User: A phenylalanine on one helix of my target is surrounded by side chains from both helices of a 64-residue minibinder. The target is a bacterial methylated-DNA--protein-cysteine methyltransferase.

Target: MGIAEDDGQIAHVFFEKDSPSVGDEDGEAPVLQEAFQQLNAYFQGRLKTFSLPLCLKGTVFQHKVWQATLQCPYGRTTTYKDLAVYINNPKASRAVGLALNKNPLPIFIPCHRVLGRYGDLTGYRGGLALKETLLQWERGKYS

Starting binder: HNLYNMSKEEMIEGLKRARRELRREVAREVREGKIKPEDAAYTILGPLIRLLMRMLRVLRERQQ

Here is the predicted structure of the unmutated complex.
């Protein structure tokens, strides 16, 4: 199914017994319910900071990159170089980009806010058009 | 789904329908042993995020 093919980077998460869901809305995992509520609020322009308890599988380096990326506020941007400096690995800008390309939860981990040194969009797993759209959305351009 | 003709409210309802459809499909795959139960929520969430990103693209294109 197209669902499985699009999810090649699925990470393990905390998981409530009974929750995945088996049927009606009442059986849904609490993390999925909260994630969906926050996605809707983001789509409606009402939410600027996500607050999900994420437990993602990844290397120590990937976790450092993703945690640093979470510090970039809504409507702001940073660079691959600045993230590399922030995680105390200033020569690792390319590796930072690779870790961001492995981000399992776009939007929640806001890798779309990370640009090249000259403001160039230089890569995004969902394509450069989507990266630009998310940036413009956050700058108040959805109207 | 023809996103280009949908209102924002219809898009929100479309996200709700997509969530329900994904839950049913993933629940079946969990019962069949194809997906671990602990992976089910994130298996649903990825496609929902991608659908939302496409909806945002359509809304942006209407502003041009």
């Amino acid at each position: 199914m197209g669902i499985a093919e699009d999810d090649g980077q699925i990470a393990h998460v905390f998981f409530e017994k009974d929750s995945p869901s088996v049927g009606d809305e009442d059986g849904e995992a609490p993390v999925l319910q909260e994630a969906f509520q926050q996605l809707n609020a983001y789509f409606q322009g009402r939410l600027k900071t996500f607050s999900l308890p994420l437990c993602l599988k990844g290397t120590v380096f990937q976790h450092k990159v993703w945690q640093a990326t979470l510090q970039c506020p809504y409507g702001r941007t940073t660079t691959y170089k600045d993230l590399a400096v922030y995680i105390n690995n200033p020569k690792a800008s390319r590796a930072v980009g690779l870790a961001l390309n492995k981000n399992p939860l776009p939007i929640f981990i806001p890798c779309h806010r990370v640009l090249g040194r000259y403001g160039d969009l230089t890569g995004y797993r969902g394509g450069l058009a989507l990266k630009e759209t998310l940036l413009q959305w956050e700058r108040g351009k959805y109207s | 789904h023809n996103l280009y003709n949908m209102s924002k409210e219809e898009m929100i309802e479309g996200l709700k329908r997509a969530r329900r459809e994904l839950r049913r499909e993933v629940a079946r795959e969990v019962r069949e042993g194809k997906i671990k139960p602990e992976d089910a929520a994130y298996t649903i969430l990825g496609p929902l995020i991608r659908l939302l990103m496409r909806m945002l693209r359509v809304l942006r294109e209407r502003q041009q």

How should I read the effects of substitutions in this binder?

Expert: Every gain, loss or lack of change is a computed estimate, and the structures too are modelled rather than measured. Each variant is compared with its parent, the best design so far.

User: Binder Y42, on helix 2, touches target V13, L56 and L105. What does Y42V do?

Expert: Predicted binding is unchanged, so the parent stays. The binder sits differently, with valine against target L54, L56 and L105, suggesting that the aromatic ring is dispensable.

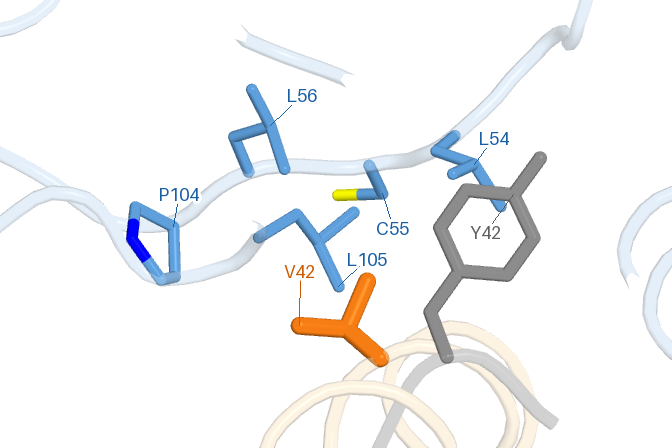
Y42V near target L54, L56 and L105, with the parent overlaid on the new pose, the old side chain gray, the new one orange and target residues blue. In every panel, a dashed line is a polar contact in that particular model; the text goes by what most predictions agree on, which may be fewer bonds.

User: Binder M53, on helix 2, lies against target P106, I107, Y124 and L130. What about M53E?

Expert: This variant is far less likely to bind, by the model, and has no reliable placement. In this parent, a charge may be hard to accommodate among those largely nonpolar neighbours.

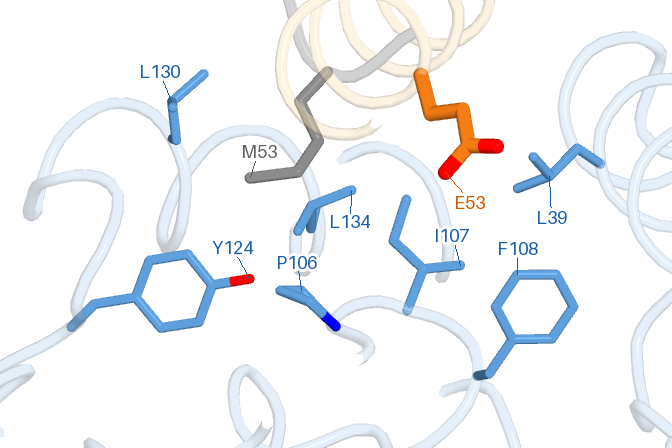
M53E overlaid on the parent's pose, near target P106, I107, Y124 and L130.

User: Binder A41, on helix 2, only grazes target F15, V31 and L32. How does A41D fare?

Expert: Predicted binding is greatly reduced, and no clear arrangement emerges. Aspartate probably brings a charge too close to a greasy surface.

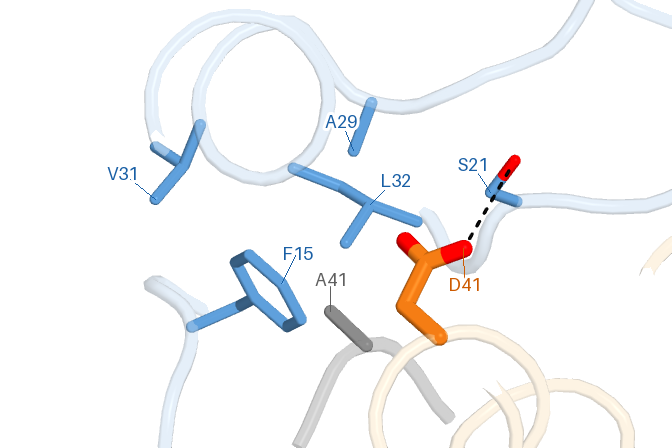
A41D beside target F15, V31 and L32.

User: Back at binder Y42, which meets target V13, L56 and L105, what about Y42F?

Expert: It makes no real difference to predicted binding. The binder shifts, and phenylalanine meets target P104. As with valine, repositioning seems to absorb the change. Tyrosine stays.

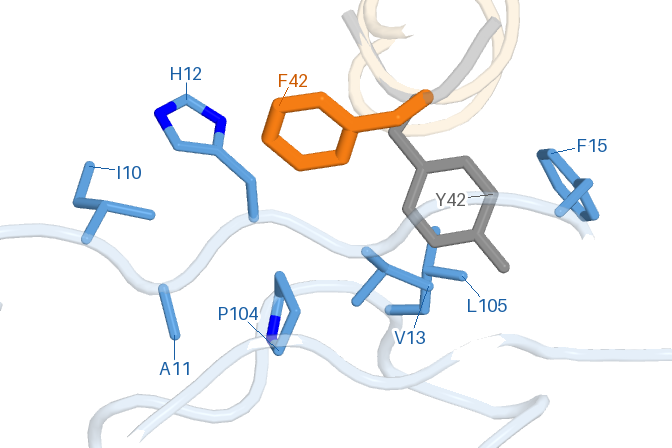
Y42F with target V13, P104 and L105.

User: Binder I49, on helix 2, nestles among target L39, L105, P106, I107 and F108. What follows from I49V?

Expert: Predicted binding holds level, and isoleucine remains. Valine loses target L105 but keeps the rest, apparently enough to cover the patch.

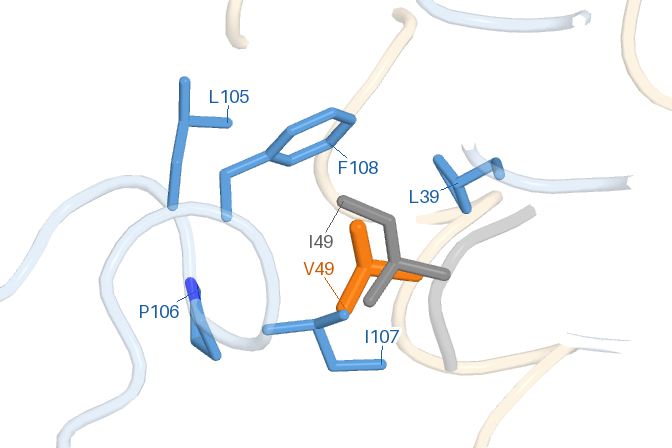
I49V among target L39, L105, P106, I107 and F108.

User: On helix 1, binder M11 rests on that phenylalanine, target F43. What does M11R do?

Expert: It reduces predicted binding and leaves the pose uncertain. Arginine's charged tip may suit the nonpolar cluster around the ring less well than methionine does.

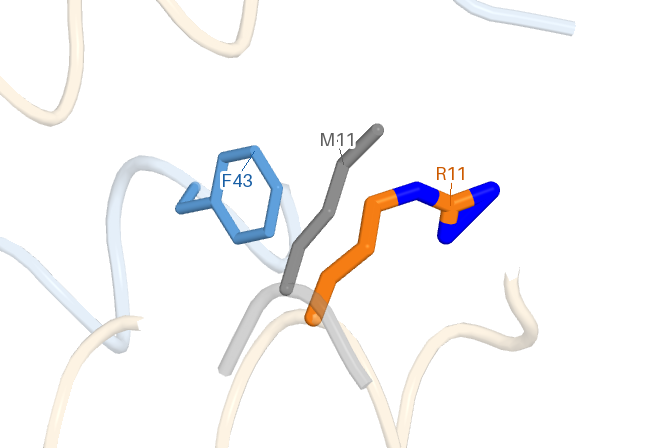
M11R overlaid on the parent's pose, beside target F43.

User: Binder L45, on helix 2, contacts target L32, A35, L105 and F108. And L45F?

Expert: Predicted binding falls sharply, with no dependable pose. Phenylalanine is also hydrophobic, so its larger, rigid ring is the likely difficulty.

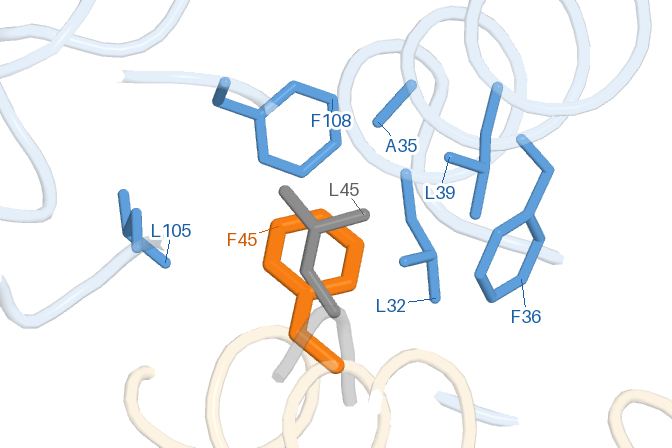
L45F among target L32, A35, L105 and F108.

User: Binder L22, on helix 1, touches target I3. What happens with L22F?

Expert: The model makes binding much less likely and cannot settle on a placement. The ring may crowd its surroundings, though leucine's modest contact hardly explains so large an effect.

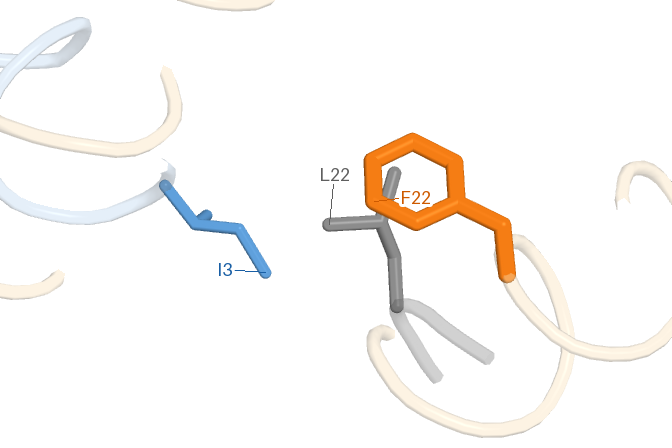
L22F overlaid on the parent's pose, beside target I3.

User: Binder R19, on helix 1, forms a salt bridge with target E28 and leans on target F36. What about R19Y?

Expert: Predicted binding is greatly improved, and this variant becomes the parent. The binder shifts, with tyrosine against target L32 and F36, while binder R60 loses its salt bridge to target E132. Covering this hydrophobic helix face with a ring plausibly outweighs the lost charge pairs.

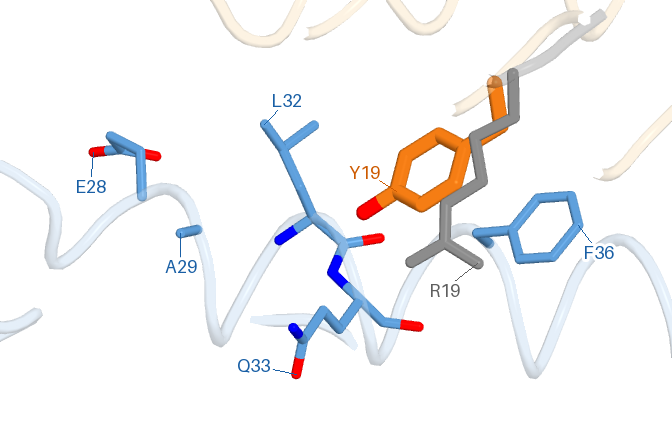
R19Y with target E28, L32 and F36.

User: Binder L45 now touches target L32, A35 and L105. How does L45R fare?

Expert: Predicted binding is strongly reduced, and the placement is unresolved. Arginine would probably bury both charge and bulk. Together with L45F, this suggests a nonpolar space sized for leucine.

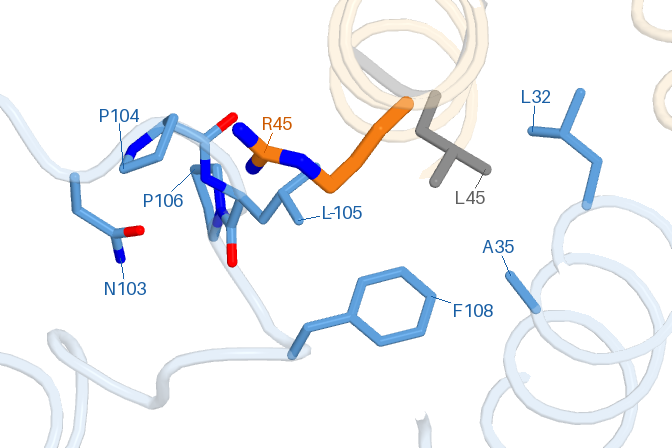
L45R overlaid on the parent's pose, near target L32, A35 and L105.

User: In this parent, binder M53 contacts target I107 and L130. What does M53E do here?

Expert: It improves predicted binding and is carried forward with Y19. Glutamate hydrogen-bonds to target Y124 and still touches target L130. Binder L15, R23 and Y42 gain contacts with target N40, V22 and P104 respectively, while binder Y42 lets go of target C55 and L56.

The same substitution greatly reduces predicted binding in the starting design, which differs only at position 19. The shift accompanying R19Y may put the carboxylate where it can find a polar partner.

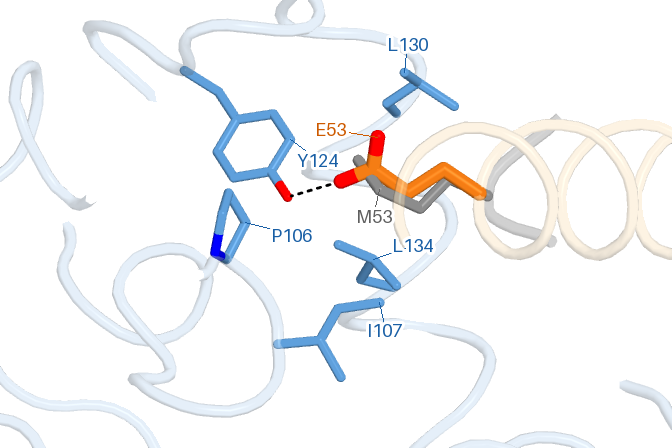
M53E with target I107, Y124 and L130.

User: Binder I12, on helix 1, meets target F43 and Q44. What about I12V?

Expert: Predicted binding is unchanged, as is the parent. Valine keeps both contacts, so the extra methyl group seems unnecessary. Binder Y42 trades target P104 for a hydrogen bond to the backbone of target C55.

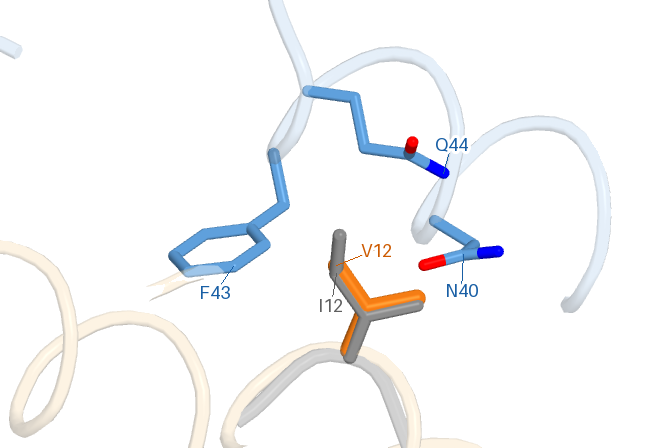
I12V near target N40, F43 and Q44.

User: Binder K8, on helix 1, also lies against target F43. What comes of K8F?

Expert: Binding becomes far less likely, by the model, with no trustworthy pose. Lysine can lay its flexible chain along a ring while keeping its charge in water, and a rigid phenyl group may not fit the same space.

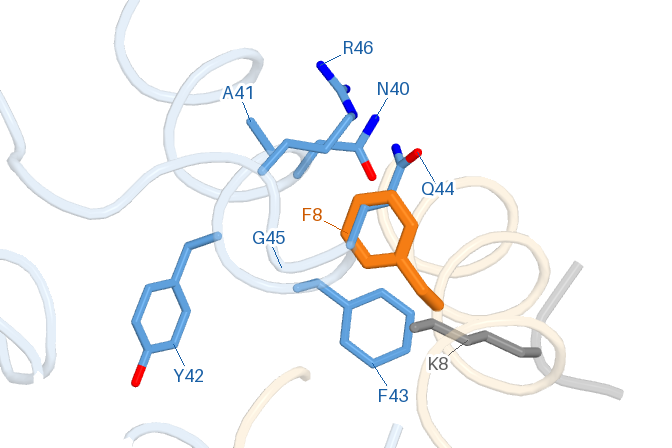
K8F overlaid on the parent's pose, near target F43, Q44 and G45.

User: Binder L52, on helix 2, touches the target's L39, Y42 and F43. What does L52V do?

Expert: Predicted binding improves greatly, making this the new parent. Valine keeps target L39 and F43 but leaves target Y42, and binder I49 loses target L39. Binder L56 now reaches target Y142, while binder Y42 and Q63 gain hydrogen bonds to the backbones of target C55 and S143 respectively. The shorter side chain may let the helix settle better along its length.

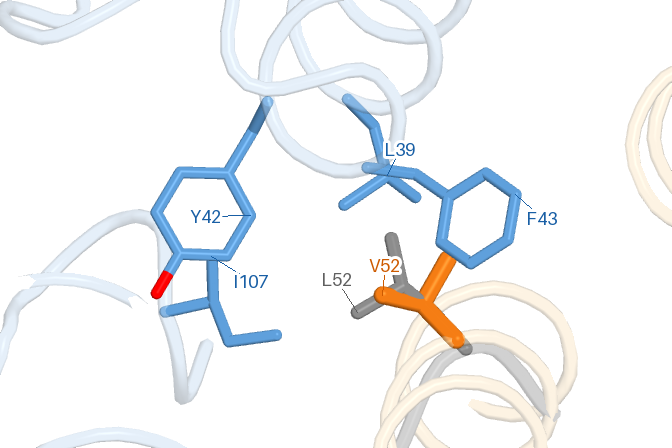
L52V among target L39, Y42, F43 and I107.

User: Binder L59, on helix 2, rests against target F43 and Y142. And L59P?

Expert: Predicted binding drops steeply, and the model finds no convincing placement. Proline lacks the backbone hydrogen that a helix uses for bonding, so it probably distorts this stretch as well as removing leucine's contacts.

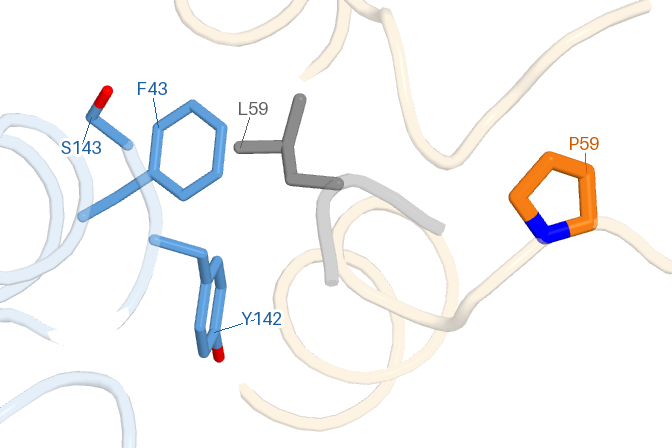
L59P overlaid on the parent's pose, near target F43, Y142 and S143.

User: Binder R57, on helix 2, leans on target L130. What about R57T?

Expert: The variant is about as likely to bind, by the model, so arginine stays. Threonine only brushes target L130 and T133. Binder E53 loses its packing against target Y124, and binder L56 loses its packing and backbone hydrogen bond with target Y142. Those losses do not explain the level result.

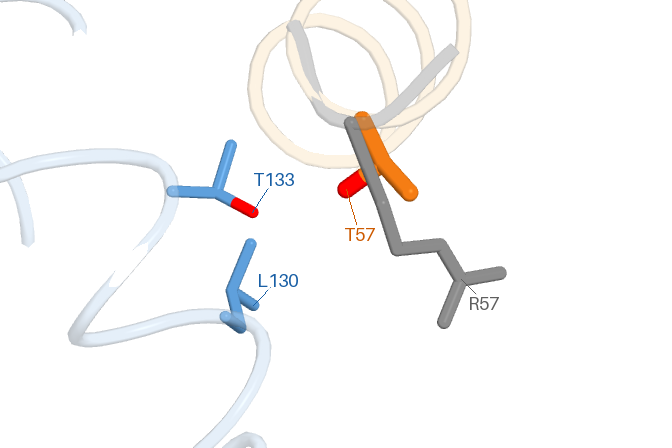
R57T beside target L130 and T133.

User: Which design comes out best, and what does this target want?

Expert: The best carries R19Y, L52V and M53E, and its predicted binding is greatly improved over the start, with a confidently modelled interface.

Final binder: HNLYNMSKEEMIEGLKRAYRELRREVAREVREGKIKPEDAAYTILGPLIRLVERMLRVLRERQQ

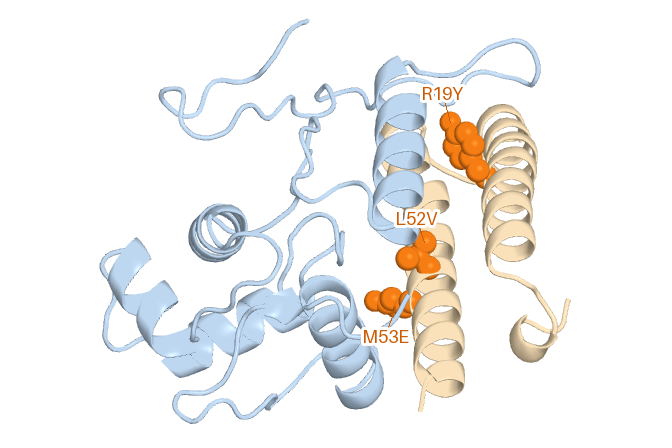
The final complex, with the target pale blue, the binder pale orange and the substituted side chains as orange spheres.

The predictions favor a closely fitted hydrophobic face with polar contacts around it. Binder K8, M11, I12, V52, M55, L56 and L59 surround target F43. Binder L45 and I49 supply aliphatic side chains to the target loop from L105 to F108, and binder Y19 covers target L32 and F36 while hydrogen-bonding to target E28.

On the binder, they favor tyrosine at 19, leucine at 45 and compact valine at 52, with glutamate at 53 reaching target Y124 once Y19 is present. Positions 12, 42, 49 and 57 tolerate the smaller side chains tried. The predictions argue against charge at 11, 41 and 45, phenylalanine at 8, 22 and 45, and proline within the helix at 59.